Tuning a nanobody against a Rhodococcus MerR family regulator

The chemical problem on this MerR family transcriptional regulator from Rhodococcus is that the site mixes small nonpolar side chains, charged side chains and exposed backbone across helices and a loop. A binder has to cover the greasy part while offering partners to the polar groups it pulls away from water. Every structure and effect described here is computed, and none rests on a binding measurement.

Target sequence: MATQLEQSTGAFASISEVAAITGLTQDTLRWYEREGMIPTIARGSDRRRRYSERDVRLIELLVKLRTTGMPTSDMQRFAVLLAGGAETHGRRLSLLLEHRERIRAQQARLDDALAALDTKVDHYRALIAGTDDNRT

Starting nanobody: QVQLQESGGGLVQAGGSLRLSCAASGSIDGIRVMGWYRQAPGKLRELVAAILVNGFADYADSVKGRFTISRDNAKNTVYLQMNSLKAEDTAVYYCNAAITVRGRSENYWGQGTQVTVSS

Backbone model:
Amino acid sequence: MATQLEQSTGAFASISEVAAITGLTQDTLRWYEREGMIPTIARGSDRRRRYSERDVRLIELLVKLRTTGMPTSDMQRFAVLLAGGAETHGRRLSLLLEHRERIRAQQARLDDALAALDTKVDHYRALIAGTDDNRT
Amino acid sequence: QVQLQESGGGLVQAGGSLRLSCAASGSIDGIRVMGWYRQAPGKLRELVAAILVNGFADYADSVKGRFTISRDNAKNTVYLQMNSLKAEDTAVYYCNAAITVRGRSENYWGQGTQVTVSS
């Protein structure tokens, strides 16, 4: 869930708030920044990180891409493309479509596994219902 | 407030090599990404190669294996080594830098350098 801090001009989130919103650790957020997967985060006069609403929305997307198997090199590639403006929109789309196919393949494999599991569950339910001494 | 100066373009025979250079000057703090785009007549400008400050480099499929981008952070200069050049590499090549200044992300462009590959 992204904050609404940017809508109130000058509003921002702290690293601890972003960690809570995204489910990442603060160390992982710092690592994302060091590796170039997110832009360099602005700092206030107290030198603390100030995440805009746009920053938070990008990080939320990146968490979903990473947890569904996007390689870190592809996340770095996405960051390169984001820096390039409109000329790179087609390549951004291609990268995301490739990952969408990765996700669809995962869904298909999970569906197959669930179907196999359901068959096994039905088998044992039938054995239990049809016998007094289900010992095997 | 960032100036980019390209050099190294020219005419070369197919199969040959060129090395492009781009030096950044001015308010260069915060440059995150530098790279090269190219535009042939009648075509849209396309990203050729880009490199992050940490050295991660990415390439268009059409140039992978033939072009290498590198960066000298001390000089704020990027290089594009172009080998095994083909006629379809003929284009104006533009240096690009993406920089964050006071919370804004801005792109700066060089004036371009012509690369012409003769068959």
């Amino acid at each position: 869930m992204a904050t609404q801090l940017e809508q109130s001009t000058g509003a921002f989130a702290s690293i601890s708030e972003v960690a809570a919103i995204t489910g990442l650790t603060q160390d992982t957020l710092r690592w994302y920044e060091r590796e170039g997967m997110i832009p360099t985060i602005a700092r206030g006069s107290d030198r603390r990180r100030r995440y805009s609403e746009r920053d938070v929305r990008l990080i939320e997307l990146l968490v979903k891409l990473r947890t569904t198997g996007m390689p870190t090199s592809d996340m770095q590639r996405f960051a390169v493309l984001l820096a390039g403006g409109a000329e790179t929109h087609g390549r951004r789309l291609s990268l995301l479509l490739e990952h969408r196919e990765r996700i669809r393949a995962q869904q298909a494999r999970l569906d197959d596994a669930l179907a196999a599991l359901d068959t096994k569950v039905d088998h044992y339910r039938a054995l239990i219902a049809g016998t007094d001494d289900n010992r095997t | 407030q960032v100036q980019l100066q390209e050099s190294g373009g020219g005419l070369v025979q197919a199969g040959g090599s060129l090395r492009l250079s781009c030096a950044a000057s001015g308010s260069i703090d915060g440059i995150r990404v530098m790279g090269w785009y190219r535009q042939a007549p009648g075509k849209l400008r396309e990203l050729v190669a880009a490199i992050l400050v940490n050295g991660f480099a990415d390439y268009a499929d059409s140039v992978k294996g033939r072009f290498t981008i590198s960066r000298d952070n001390a000089k704020n200069t990027v290089y594009l080594q172009m080998n095994s050049l083909k006629a379809e590499d003929t284009a104006v090549y533009y240096c690009n830098a993406a920089i964050t200044v006071r919370g804004r992300s801005e792109n700066y462009w060089g004036q371009g350098t012509q690369v012409t590959v003769s068959s």

Numbering runs sequentially along each chain, with no antibody scheme. At the start, the nanobody's Leu52 and Phe56 in CDR2 lie against the target helix carrying Gln76, Arg77 and Val80. Its Asp58 forms salt bridges with target Arg77 and Arg91, and its Arg45 forms one with target Glu87. Each mutant is built on the best design so far, which I call the template, and all substitutions are in the nanobody.

Honestly, the A50M plus F56Y mutant looks like a step backward in predicted binding. In the template's CDR2, Ala50 only grazes target Val80, while Phe56 rests on target Ser73, Gln76 and Arg77. The mutant cannot be placed reliably on the target. The longer methionine or the added hydroxyl may be hard to accommodate, but their effects cannot be separated.

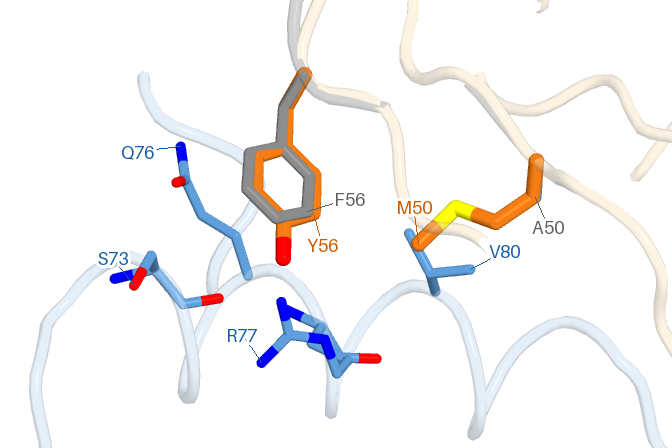
F56Y and A50M laid onto the earlier pose, with old side chains gray, new ones orange, and target Ser73, Gln76, Arg77 and Val80 blue. Only one of the repeated predictions is pictured each time, with dashes for its possible hydrogen bonds; the discussion ignores those that don't recur across predictions.

What F56I with N107V does to predicted binding is reduce it. Isoleucine takes the aromatic ring off the target helix, and valine in CDR3 cannot reproduce the hydrogen bond from Asn107 to the backbone of target Ala83. No dependable pose emerges, and either loss could be responsible.

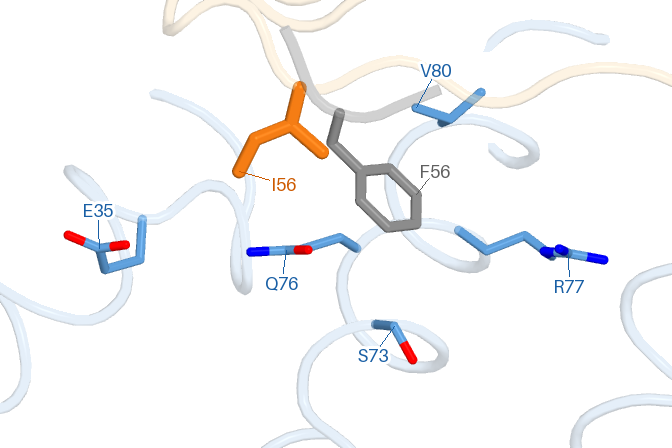
F56I beside target Glu35, Ser73, Gln76, Arg77 and Val80.

If R32N is tested, it is predicted to come out far ahead of the template. Arg32 in CDR1 just brushes target Thr40, whereas asparagine hydrogen bonds to the backbone of target Gly36 and Ile38 and sits against Pro39. A short amide seems well matched to this exposed loop backbone. The pose also shifts, adding packing on target Ala79, Val80 and Gly84 while giving up a contact with Thr88 and a hydrogen bond to Arg91. This mutant becomes the template.

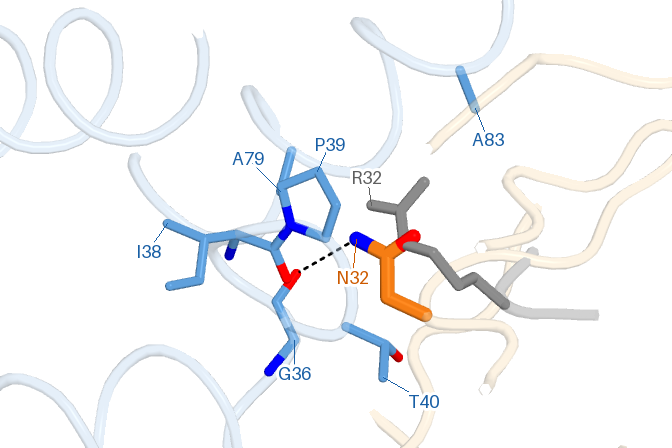
R32N with target Gly36, Ile38, Pro39 and Thr40.

Carrying I31V, the nanobody is predicted to bind much more poorly. Ile31 in CDR1 scarcely reaches target Thr40, and valine makes no lasting contact. Farther away, nanobody Ala50 comes off target Val80, and nanobody Trp109 off target Gly84. Direct contacts hardly explain such a cost for one carbon; perhaps isoleucine supports the shape of CDR1.

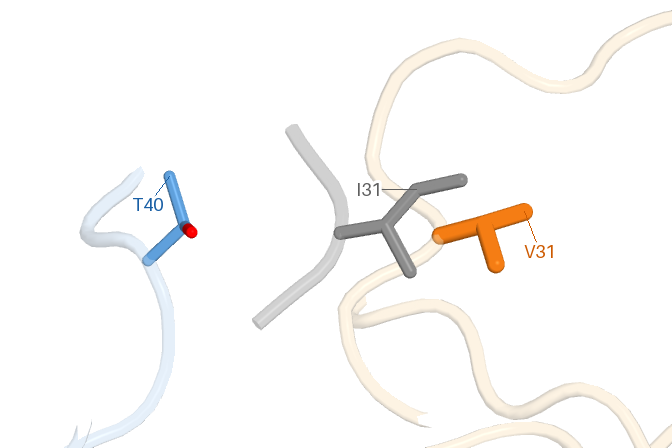
I31V near target Thr40.

The G103L mutant looks like a big step backward in the prediction. Gly103 in CDR3 lightly touches target Phe12 and Ala42, and with leucine there is no trustworthy pose. The loop may need glycine's backbone freedom, or simply lack room for a side chain.

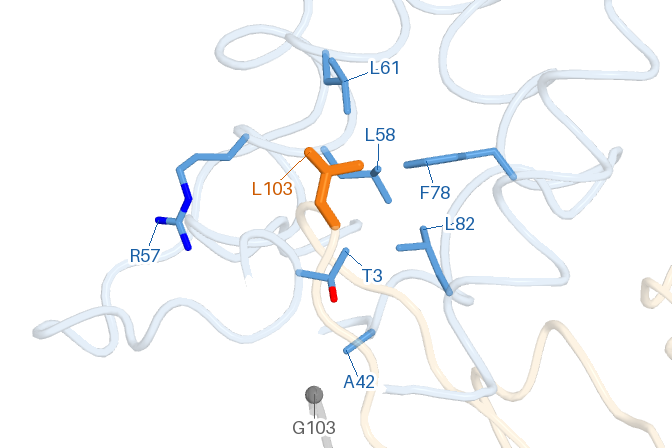
G103L laid onto the earlier pose, near target Ala42, Arg57, Leu58 and Leu61.

What G30Q does to modelled binding is cut it sharply. Glutamine in CDR1 packs against target Thr40, which glycine only skims, but nanobody Asn32 loses its hydrogen bonds to target Gly36 and Ile38 and its packing on Pro39. The new contact apparently comes at the expense of more valuable ones.

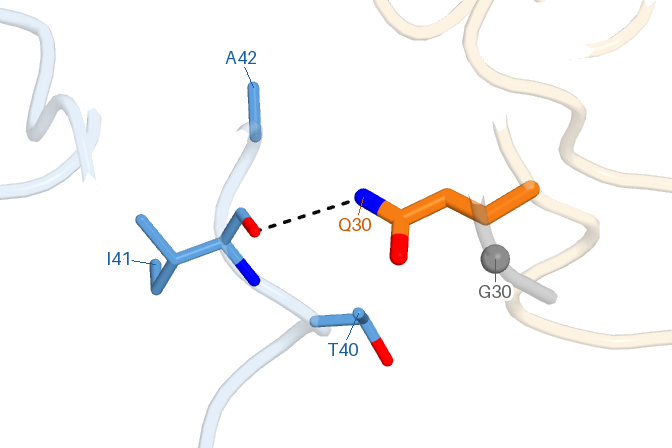
G30Q with target Thr40, Ile41 and Ala42.

If F56V and T100V are tested together, the mutant is expected to fall far behind the template. Phe56 now covers target Ser73, Gln76 and Val80, and Thr100 in CDR3 hydrogen bonds to the backbone of target Thr40. Valine has neither the ring's reach nor threonine's hydroxyl. The mutant has no credible pose, and this pair alone cannot apportion the blame.

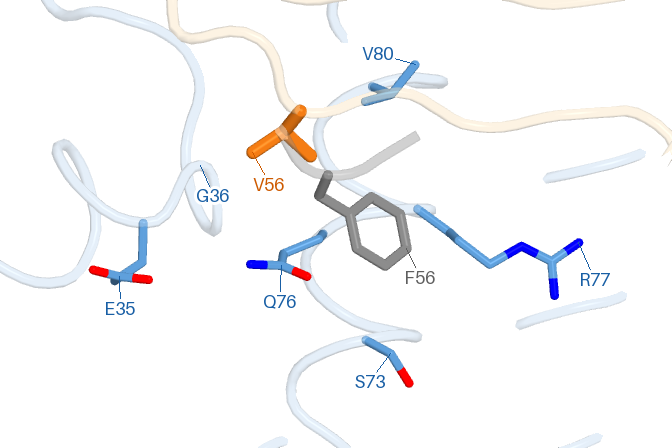
F56V with target Gly36, Ser73, Gln76, Arg77 and Val80.

Carrying G30P and V33A, the nanobody is badly impaired in predicted binding. Proline constrains the CDR1 backbone near target Thr40, and alanine trims a side chain that lies on target Val80 and Ala83. Either could hurt, and the modelled complex is too uncertain to say more.

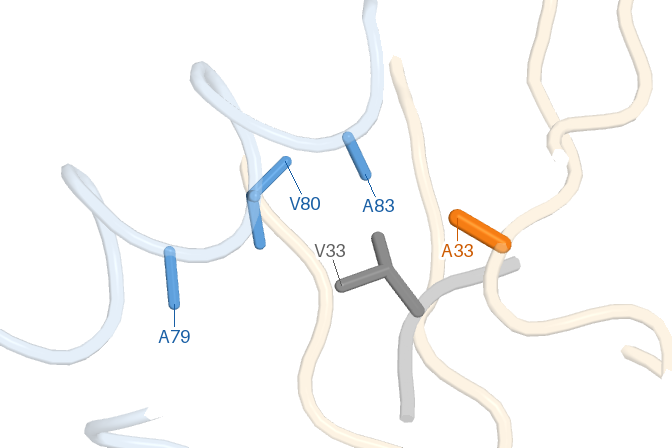
V33A facing target Ala79, Val80 and Ala83.

Honestly, the G30D mutant looks like a large predicted loss. Aspartate has as little to do with target Thr40 as glycine does, yet nanobody Asn32 again loses its bonds to target Gly36 and Ile38, and nanobody Leu52 leaves target Ala79. As with glutamine, a side chain here seems to disturb how CDR1 presents Asn32.

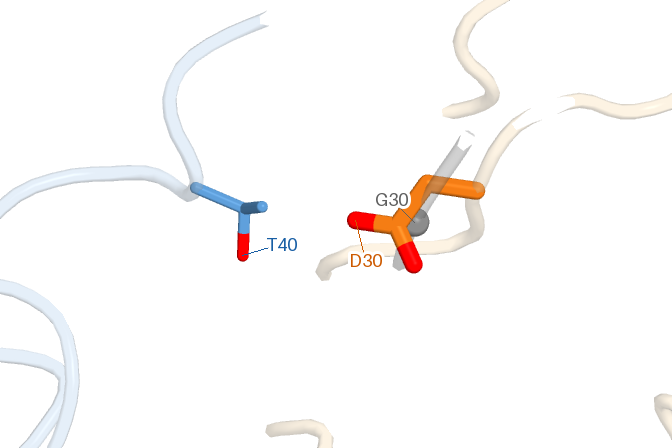
G30D beside target Thr40.

What F56V alone does to predicted binding is reduce it severely, and no reliable pose remains. This substitution is therefore enough to do the damage without T100V, whose own effect stays unknown. A small branched side chain probably cannot span target Ser73, Gln76 and Val80 as the flat ring does.

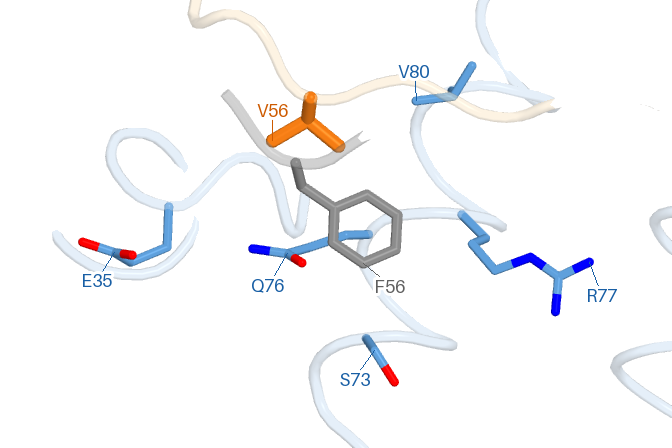
F56V with target Glu35, Ser73, Gln76, Arg77 and Val80.

If A50W with N54Y is tested, the prediction puts it far behind the template. Ala50 by now packs against target Val80, and Asn54 hydrogen bonds to target Glu35. Large aromatics at both CDR2 positions could crowd the helix and sacrifice that bond, but without a believable pose neither can be singled out.

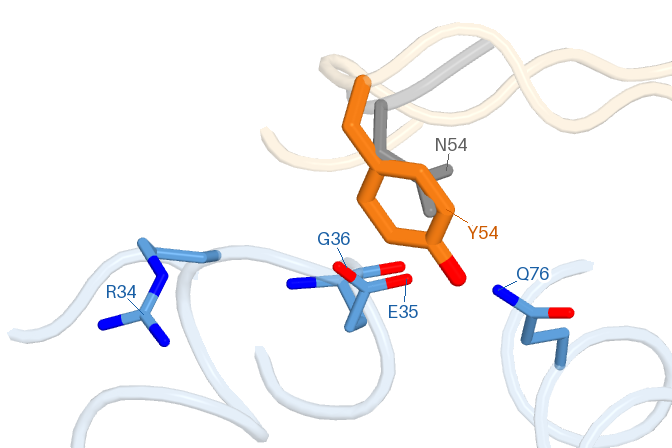
N54Y laid onto the earlier pose, with target Arg34, Glu35, Gly36 and Gln76.

Carrying D58E, the nanobody is improved in predicted binding. In the current template, Asp58 in CDR2 pairs only with target Arg77. Glutamate bridges to both Arg77 and Arg91 and also lies against target Val80, so the extra methylene seems to give the same charge a more useful reach. Nanobody Leu47 gains packing on target Arg91, although Ala50 and Leu52 let go of target Val80 and Gly36, respectively. D58E joins R32N in the template.

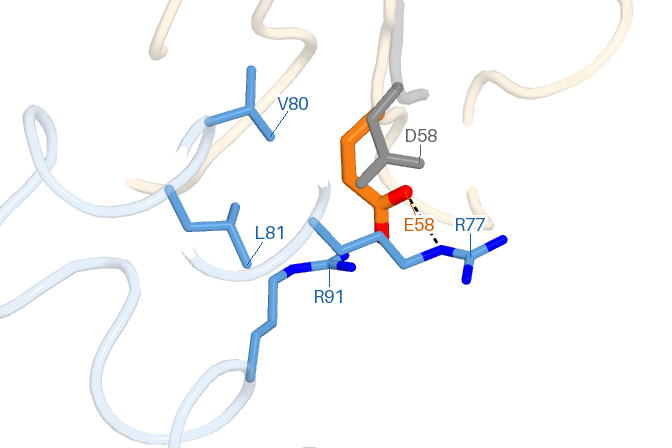
D58E among target Arg77, Val80, Leu81 and Arg91.

The D29N plus R104E mutant looks like an improvement in computed binding. Arg104 in CDR3 has no stable partner, whereas glutamate forms a salt bridge with target Arg54 and a hydrogen bond with target Ser52. Nanobody Thr100 also picks up target Ala42. Asn29 in CDR1 merely brushes target Thr40, Ala42 and Arg43. The charge reversal is the more obvious explanation, but neither substitution is tried alone. Both go into the template.

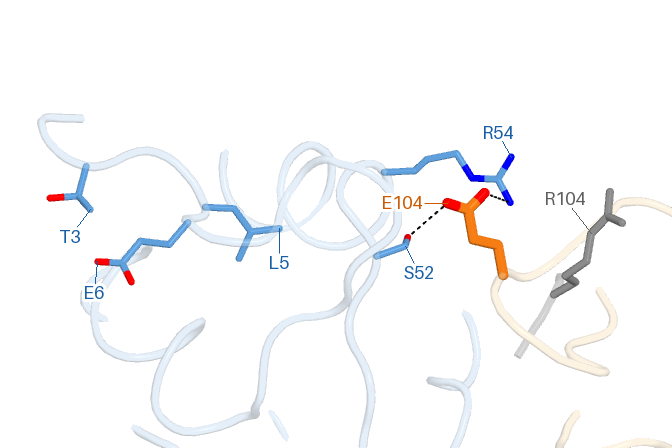
R104E with target Ser52 and Arg54, along with Thr3, Leu5 and Glu6.

What L52I does to predicted binding is lower it. Both isomers contact target Gln76 and Val80, but isoleucine trades target Ala79 for Gly36, and nearby nanobody Asn54 loses its hydrogen bond to the backbone of target Glu35. Branching closer to the main chain may nudge CDR2 out of place, and some added packing elsewhere does not make up for it.

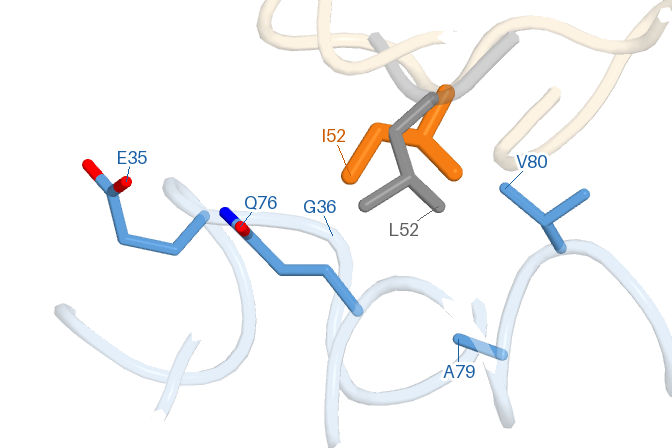
L52I with target Glu35, Gly36, Gln76, Ala79 and Val80.

If S105A is tested, it is expected to come out about level with the template. Either residue at this CDR3 position rests on target Pro39 and hydrogen bonds to target Arg54 through its own backbone, so the hydroxyl appears dispensable. The template keeps serine.

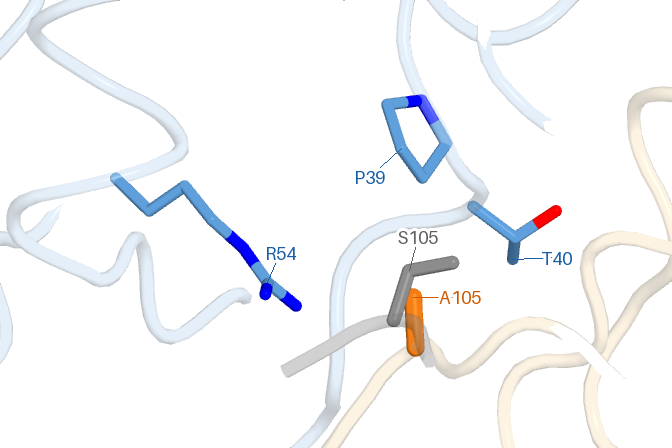
S105A beside target Pro39, Thr40 and Arg54.

Carrying G30A, the nanobody is heavily impaired in modelled binding. The methyl group settles against target Thr40, and nanobody Asn32 switches its hydrogen bonds from target Gly36 and Ile38 to Thr40. Nanobody Glu58 also slips off target Val80. With even alanine costing this much, the likeliest reading is that CDR1 depends on glycine's small size or unusual backbone angles.

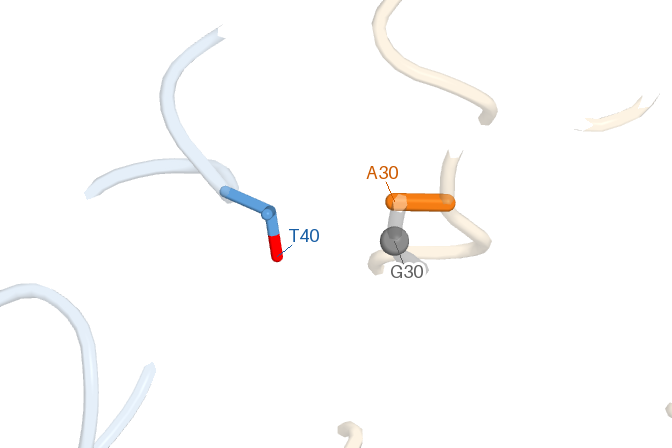
G30A next to target Thr40.

Honestly, the N96S mutant looks like a wash in the prediction. Asn96 in CDR3 packs against target Ala83 and hydrogen bonds to its backbone, while serine holds no steady contact. The contacts do not explain why this is tolerated, though nanobody Val33 and Asn107 also engage Ala83 and may suffice. Asparagine stays in the template.

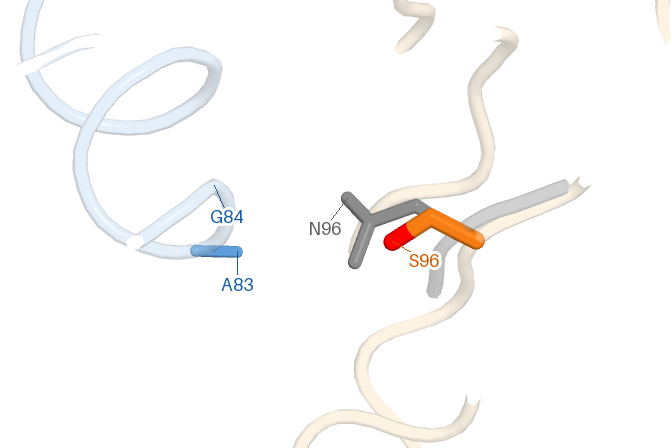
N96S near target Ala83 and Gly84.

What A97Y does to predicted binding is weaken it greatly. Ala97 in CDR3 is only marginally in touch with target Ala83, and tyrosine finds no stable partner. Nanobody Asn32 loses its bonds to target Gly36 and Ile38, and nanobody Val33 comes off target Val80, despite new contacts with target Ser73 and Arg91 from CDR2. The bulky ring presumably acts indirectly, by displacing CDR1.

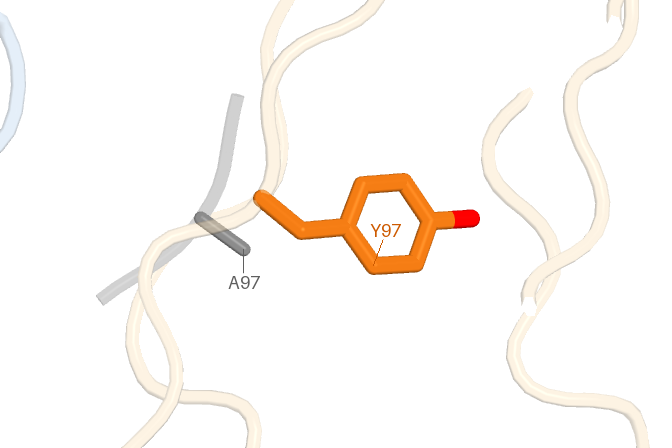
A97Y, with no target residue close enough to be drawn.

The best design overall carries D29N, R32N, D58E and R104E. It is predicted to bind far better than the starting nanobody, and its interface is modelled with confidence.

Final nanobody: QVQLQESGGGLVQAGGSLRLSCAASGSINGINVMGWYRQAPGKLRELVAAILVNGFAEYADSVKGRFTISRDNAKNTVYLQMNSLKAEDTAVYYCNAAITVRGESENYWGQGTQVTVSS

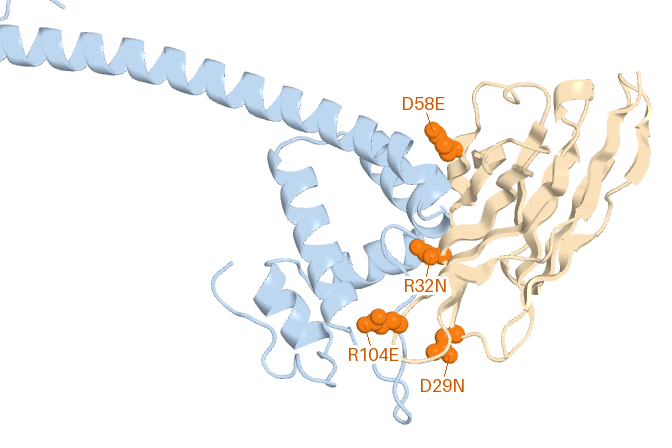
The whole final complex, with the target pale blue, the nanobody pale orange and the side chains that differ from the start as orange spheres.

For this target, the predictions favor a nonpolar center flanked by well-placed polar groups. The center is the nanobody's Val33, Leu52 and Phe56, spread over the target helix from Gln76 to Ala83, with leucine preferred to isoleucine at 52 and the phenyl ring to valine at 56. Beside it, a short amide at nanobody position 32 should meet the backbone of target Gly36 and Ile38. The target's arginines are best faced with acids: glutamate at 58 reaches both Arg77 and Arg91, and glutamate at 104 pairs with Arg54, although its benefit is seen only alongside D29N.

The predictions argue just as strongly for preserving nanobody residues that hardly touch the target. Keep glycine at 30 and 103, isoleucine at 31 and a small residue at 97, and be wary of adding bulk to CDR2. Positions 96 and 105 tolerate the smaller side chains tried. Above all, avoid gaining a contact at the price of Asn32's hold on the target loop, since every mutant seen to lose those hydrogen bonds is predicted to bind far worse.